Ranking nanobody variants against a PRC-barrel protein

The target is a PRC-barrel domain-containing protein from Sphingomonadaceae.

Target sequence: MTDIVSEYRHDLIASDRVEGTVVYNRQGDKLGKISHFMVDKRSGQVRYALLSFGGFLGMGHVHYPLPWSMLAYDTDKGGYVIELAREVLEQAPHYLDEDRPAFDDAYGRNVYQYYGLIYPW

Starting nanobody, numbered sequentially along the chain like the target: EVQLVESGGGLVQPGGSLTLSCAASGFTFSINIMAWYRQAPGKKRELVAGVLPNGSTKYMDSVKGRFTISRDNAKNSVYLQMNSLRAEDTAVYYCAAGRPFYPGDDYWGQGTLVTVSS

Computed backbone of the complex, before any changes:
């Protein structure tokens, strides 16, 4: 509505605008799409964005939980960029739809530690 | 060169068991999704079972509880234990490998025939 209220850049995005957004590497390769993100109920902070792809070998969708802080939005690409080597993602924690983990603190510490980040919850 | 070599097929009576093996070479086995497909004459090739790098598995409904997929990253091998075999399990069984984040780089074996006949 007003430019005065938005003197700071609007760093908010509606959750339904995040879902389906493409994720790229630095080289511009499409890695997949965000299926959704997981929000901490107490703090409202996003713990994970789920990088998802599907269709290969008929296995359905495979999900890779990413710490939210690893994603940077790129307006020119219209999507998120992640700065990771391909083999890092290939070896990362992942799951099939039907084998969704409990997302407990032990799982979260494992995911964050894999990416070299401190799990703050 | 990528190679997937299936073995273990054969003739078995209904209710019997077989173990299929697939030996893989020419790629980094531990990061690939491995799967078994089958194709009966006149039918489309269908997924039977798959196993992710982390060990998670998926099965088609008609084989759940009867078939078990497993992988051995040290031997670059994937296995399909087939128990309680039925006539409708008769098909050529194919080993397949797929890589995360690289759609279109799927690899296929030549197949091994399983015949379930009384």
């Amino acid at each position: 509505m007003t430019d005065i209220v938005s003197e700071y850049r609007h760093d908010l995005i509606a959750s339904d605008r995040v879902e389906g957004t493409v994720v790229y590497n630095r080289q511009g390769d499409k890695l997949g799409k965000i299926s959704h993100f997981m929000v901490d109920k107490r703090s409202g902070q996003v713990r994970y964005a789920l990088l998802s792809f599907g269709g290969f070998l008929g296995m359905g969708h495979v999900h890779y939980p990413l710490p939210w802080s690893m994603l940077a939005y790129d307006t020119d690409k219209g999507g998120y960029v992640i700065e990771l080597a391909r083999e890092v993602l290939e070896q990362a924690p992942h799951y099939l739809d039907e084998d969704r983990p409990a997302f407990d603190d032990a799982y979260g510490r494992n995911v964050y530690q894999y990416y070299g980040l401190i799990y703050p919850w | 060169e990528v190679q997937l070599v299936e073995s273990g097929g054969g003739l078995v009576q209904p209710g019997g068991s077989l173990t299929l093996s697939c030996a893989a070479s020419g790629f980094t086995f531990s990061i690939n999704i491995m799967a078994w497909y089958r194709q009966a004459p006149g039918k489309k090739r269908e997924l039977v079972a798959g196993v992710l790098p982390n060990g998670s598995t998926k099965y088609m409904d008609s084989v759940k509880g009867r078939f078990t997929i497993s992988r051995d990253n040290a031997k670059n091998s994937v296995y399909l234990q087939m128990n309680s075999l039925r006539a409708e399990d008769t098909a050529v069984y194919y080993c397949a490998a797929g890589r995360p984040f690289y759609p279109g780089d799927d690899y296929w074996g030549q197949g091994t025939l399983v015949t379930v006949s009384s």

Every structure and every change in binding described here is a computed prediction, with nothing measured in the lab.

1. What happens when the binder's CDR2 takes L52I and N54T? Prediction: the mutant ranks lower than the start, which remains the incumbent. L52 lies against target V62, H94 and L96, whereas I52 here reaches only L96. T54 still touches target H94 but lacks the hydrogen bond that N54 makes to its backbone. Binder S56 gains a hydrogen bond to target D99, while binder K58 loses one to the target's M59 backbone. Either change could be responsible.

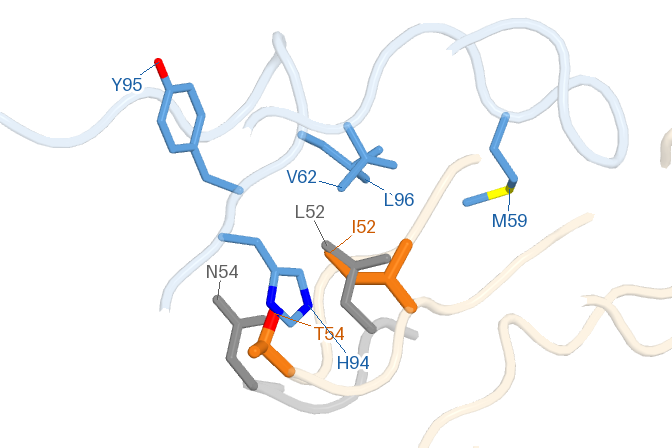
L52I and N54T near target V62, H94 and L96, with old side chains gray, new ones orange and target residues blue. The close-ups each come from a single predicted structure, whose polar contacts are dashed; the description keeps to bonds found in a majority of the models.

2. How does the binder fare with I31R in CDR1 and P100Q in CDR3? Prediction: a large loss. In the incumbent, I31 rests against target E90 and P100 against target F53. Arginine might seem a natural partner for glutamate, but the mutant has no reliable placement in which to check that pairing. Removing proline may also loosen CDR3.

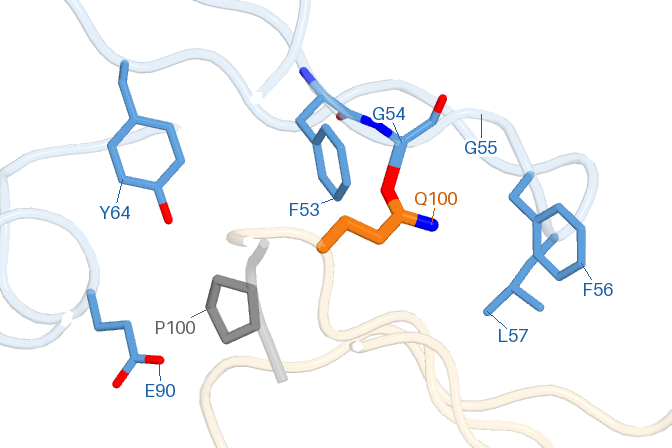
P100Q among target residues including F53, F56 and Y64.

3. What about N54G in CDR2 with A97V at the base of CDR3? Prediction: the modelled interface deteriorates sharply, leaving the binding arrangement uncertain. Glycine has no amide side chain to bond with the backbone of target H94. A97 makes no consistent target contact, so any effect of valine may come through loop shape.

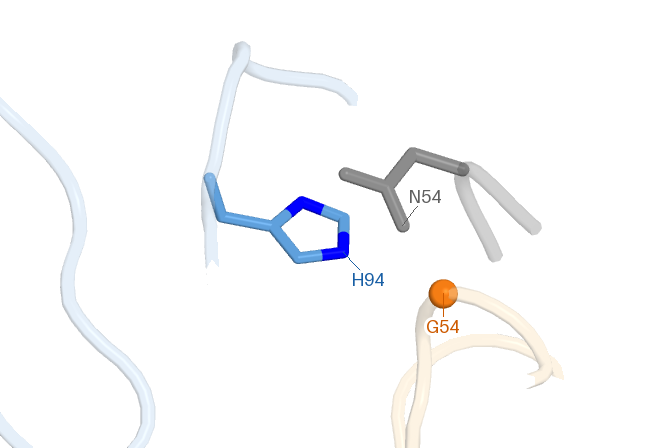
N54G beside target H94.

4. Where do the CDR3 changes F101Y and D106G leave the design? Prediction: it ranks lower and cannot be placed with confidence. F101 sits in a largely hydrophobic patch of target L31, L51, F53, Y64, L89 and E90, where an added hydroxyl may be hard to accommodate. D106 only brushes target F56 and L57, although glycine there could make the loop more flexible.

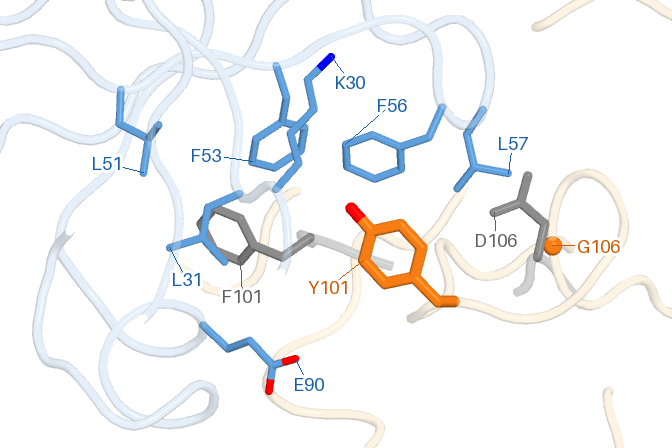
F101Y and D106G, laid onto the earlier design's pose, with target L31, L51, F53, F56 and L57.

5. Does I31V alone make a difference? Prediction: the modelled interface improves, and this mutant becomes the incumbent. Valine keeps isoleucine's branched shape with one carbon fewer. Both sit against target E90, so the contacts do not explain the gain.

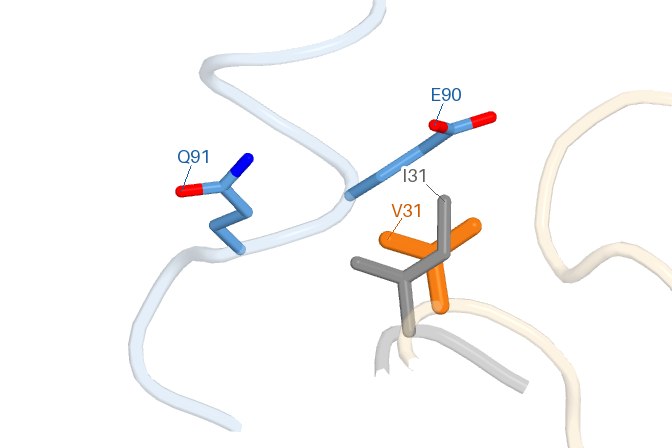
I31V beside target E90 and Q91.

6. With V31 in place, what do L52I and D106E do? Prediction: a gain, and both changes are carried forward. I52 keeps leucine's contacts with target V62, H94 and L96 and adds Y95, while E106 lies against target F56 as aspartate does. Hydrogen bonds appear from binder S56 to target D99 and from binder Y102 to target E87, and binder R99 no longer crowds the like-charged target R86. Isoleucine can evidently fit at 52, which casts suspicion on N54T in the first mutant, though the backgrounds differ.

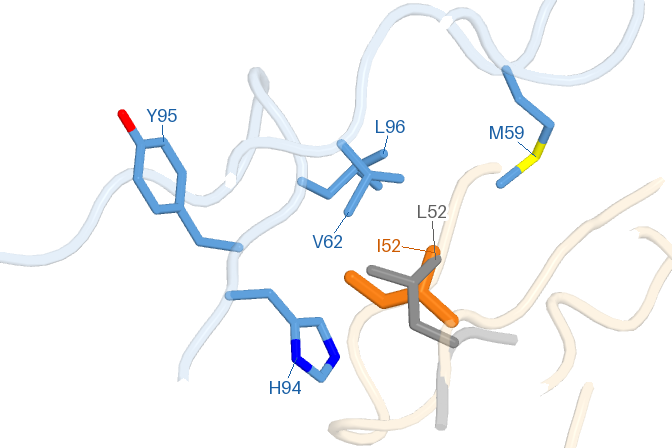
L52I with target V62, H94, Y95 and L96.

7. What follows from restoring isoleucine with V31I and adding P53T in CDR2? Prediction: the mutant ranks below the incumbent. I31 now only grazes target E90. T53 forms a hydrogen bond with target H94 where proline simply packs, but the backbone of binder N54 loses its bond to that histidine, and binder K58 its bond to the target's G58 backbone. Since I31V helps on its own, reversing it probably accounts for some of the loss.

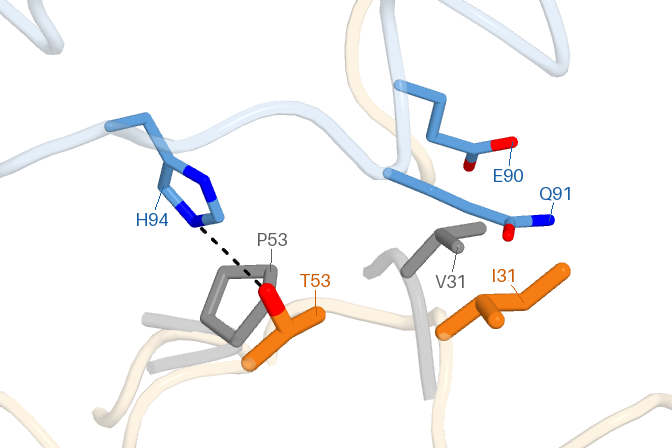
V31I and P53T with target E90, Q91 and H94.

8. How do two new charges fare, S56R in CDR2 and Y102E in CDR3? Prediction: a large loss. R56 trades serine's hydrogen bond to target D99 for a salt bridge. E102 forms a salt bridge with target R86, giving up tyrosine's packing there and its hydrogen bond to target E87. The new pairs look attractive and do not explain the result, though charged groups may pay more to shed water than pairing returns.

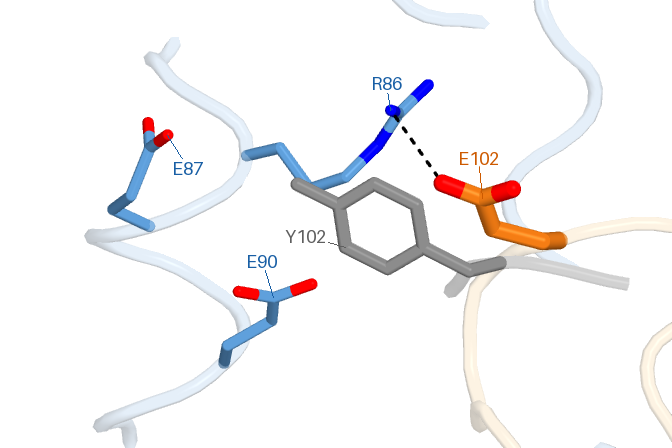
Y102E with target R86, E87 and E90.

9. What if I52R in CDR2 accompanies P103E in CDR3? Prediction: the mutant ranks far lower, with no dependable pose. I52 nestles against target V62, H94, Y95 and L96, a surface that probably suits a compact hydrophobic group better than a long, charged one. P103 scarcely reaches target K30, but replacing it could still disturb the loop.

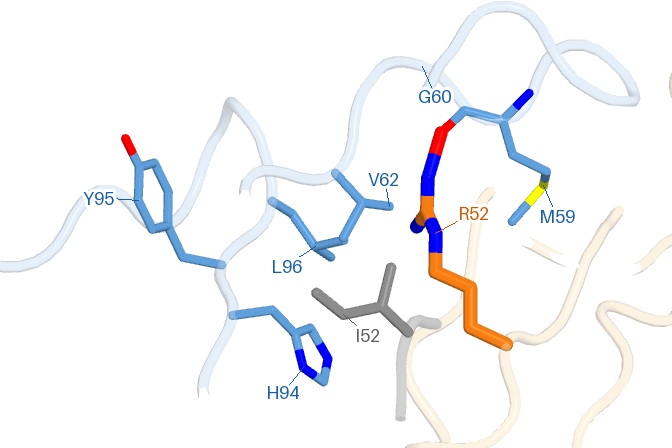
I52R near target V62, H94, Y95 and L96.

10. Does a larger ring, Y102W, alter the ranking? Prediction: essentially no change, so the incumbent keeps Y102. Tryptophan spreads across target R86, E87 and E90 but lacks tyrosine's hydrogen bond to E87, and binder I33 loses contact with target F53. Broader packing at this position brings no net predicted benefit.

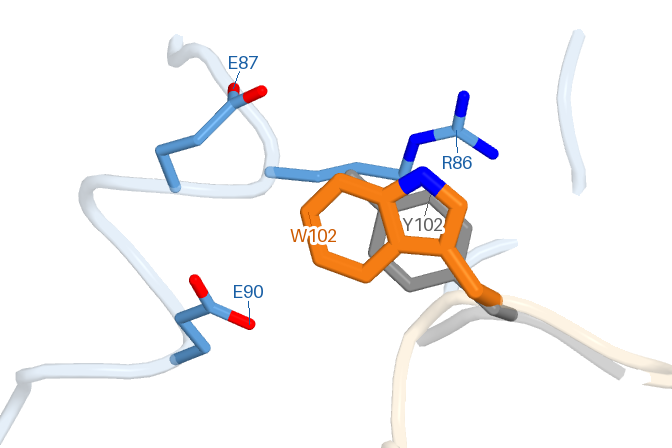
Y102W with target R86, E87 and E90.

11. And what of Y102L together with P103S? Prediction: the modelled interface holds about level, and the incumbent stays. Leucine still leans on target R86 without bonding to E87, while serine gives up proline's faint contact with target K30. Binder R99 again comes close to target R86. Neither an aromatic ring at 102 nor proline at 103 appears essential in this background.

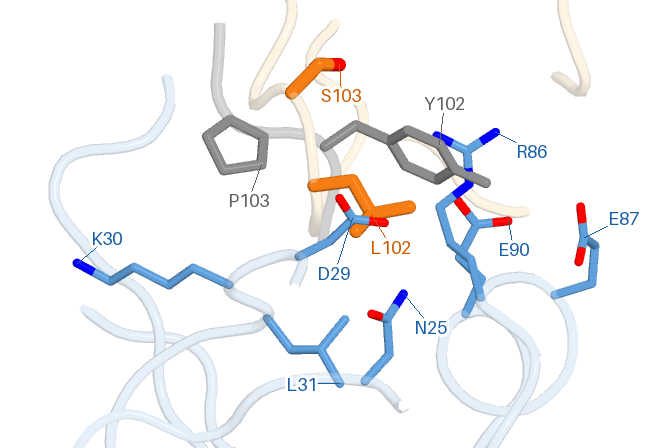
Y102L and P103S with target K30, R86 and E87.

12. How does the binder respond to G50W in CDR2 and F101W in CDR3? Prediction: the modelled interface deteriorates badly, and no trustworthy arrangement emerges. G50 lies just within reach of target M59, and F101 already fits against target L31, L51, Y64, R86, L89 and E90. Tryptophan may be too bulky at either site, but this mutant cannot tell us which.

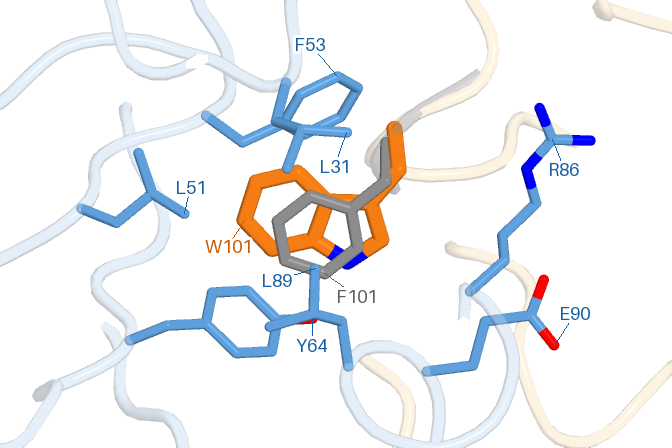
F101W amid target L31, L51, Y64 and L89.

13. What comes of P53I and S56G, both in CDR2? Prediction: a loss. I53 preserves contact with target H94, but G56 lacks serine's hydrogen bond to target D99 and only skims L96 and D99. As in the mutant carrying P53T, binder N54 loses its backbone bond to target H94 and binder K58 its bond to target G58. The repetition suggests that proline helps hold CDR2 in shape.

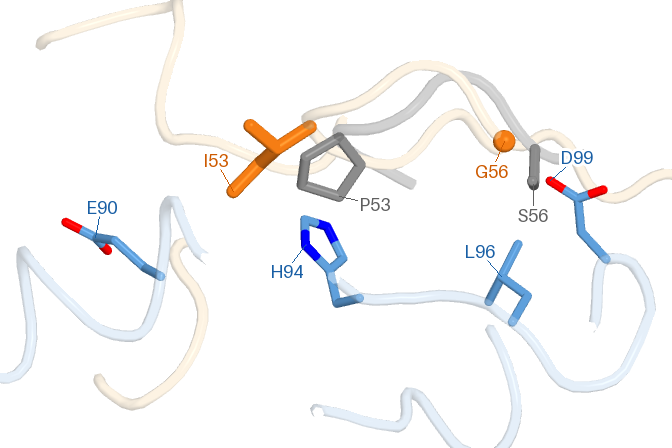
S56G and P53I with target H94, L96 and D99.

14. What is the effect of T57Q in CDR2 with R99Y in CDR3? Prediction: the mutant ranks higher and becomes the incumbent. Y99 gives up arginine's salt bridge with target E90, but still packs there and hydrogen-bonds to both E90 and R86. A neutral hydroxyl plausibly suits this site of mixed charge. Binder Y102 shifts its packing from target R86 to K30 and L31, while its backbone bonds to R86. Binder F101 lets go of target L31, and binder S56 loses its bond to target D99. Q57, like threonine, hardly meets the target, so R99Y is the likelier contributor, though it is not tested alone.

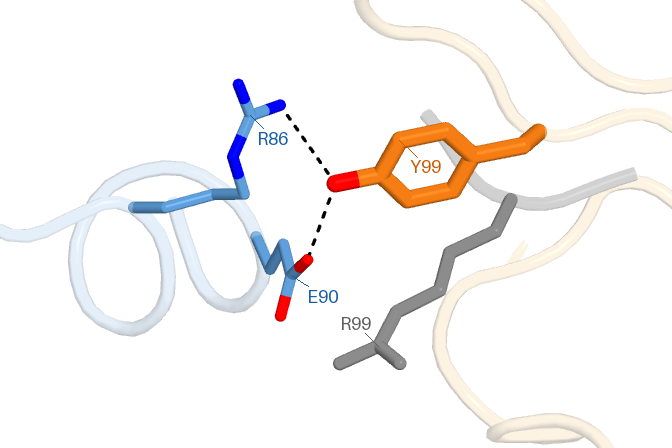
R99Y with target R86 and E90.

15. What happens when two prolines are replaced, through P53I and P100L? Prediction: a large loss. L100 keeps proline's contact with target Y64 and adds F53, but I53 retains only a slight touch on target H94. Binder V31 also parts from target E90, and binder I52 from target H94 and Y95. These wider losses suggest that one or both prolines help position neighbouring residues.

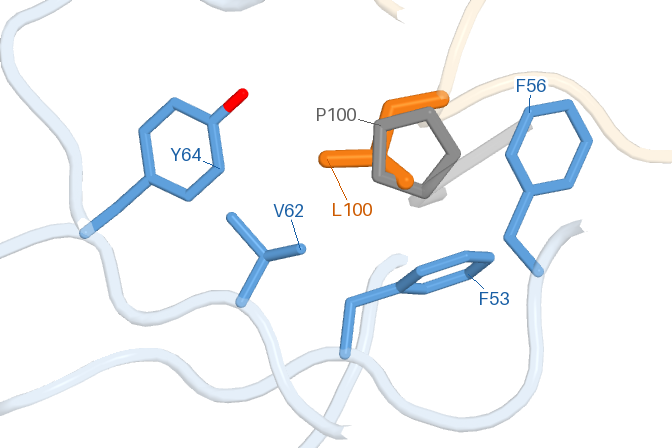
P100L with target F53, F56, V62 and Y64.

16. How do the polar changes I52N and P53S fare in CDR2? Prediction: the mutant ranks far below the incumbent, and its position on the target is unresolved. Asparagine probably cannot reproduce isoleucine's packing against target V62, H94, Y95 and L96, and serine removes the rigid ring beside H94. Their separate effects remain unknown.

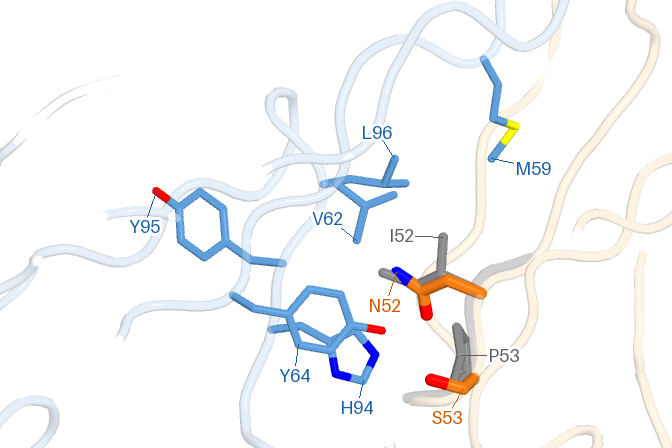
I52N and P53S, laid onto the earlier design's pose, with target V62, H94, Y95 and L96.

The best design overall is mutant 14, carrying I31V, L52I, T57Q, R99Y and D106E. It ranks far higher than the start, and its interface is predicted with confidence.

Final sequence: EVQLVESGGGLVQPGGSLTLSCAASGFTFSVNIMAWYRQAPGKKRELVAGVIPNGSQKYMDSVKGRFTISRDNAKNSVYLQMNSLRAEDTAVYYCAAGYPFYPGDEYWGQGTLVTVSS

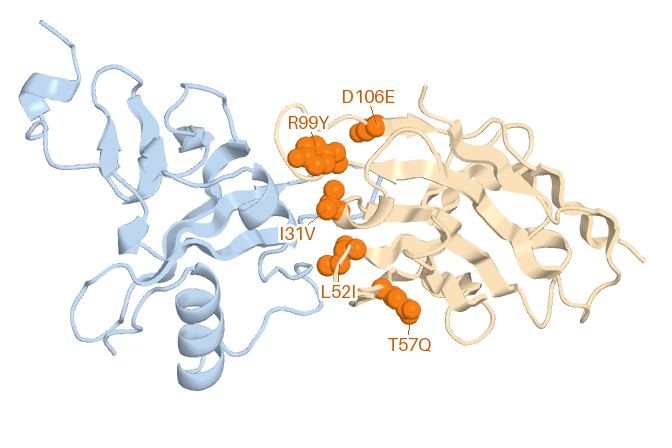
The whole final complex, with the target pale blue, the binder pale orange and side chains that differ from the start as orange spheres.

What, then, does this target want from a binder? In CDR2, the predictions favor a compact hydrophobic residue at 52 against target V62, H94, Y95 and L96, followed by P53 and a hydrogen-bonding N54 at target H94. In CDR3, they favor Y99 bridging target R86 and E90, P100 against target Y64, and F101 in the patch around target L51, Y64 and L89. Valine is preferred to isoleucine at binder position 31, while 102 tolerates other large side chains, at least alongside R99.

Binder I33, Y37, L47, K58, E106 and W108 cover the target loop from F56 to M59 with packing and hydrogen bonds to its backbone, though of these only 106 is varied. The predictions discourage charged or polar residues at 52, replacing P53, N54 or P100, extra bulk at 50 and 101, and adding charges merely because an opposite charge is near. Each of those cautions rests on paired changes, so the blame for any single one remains an inference.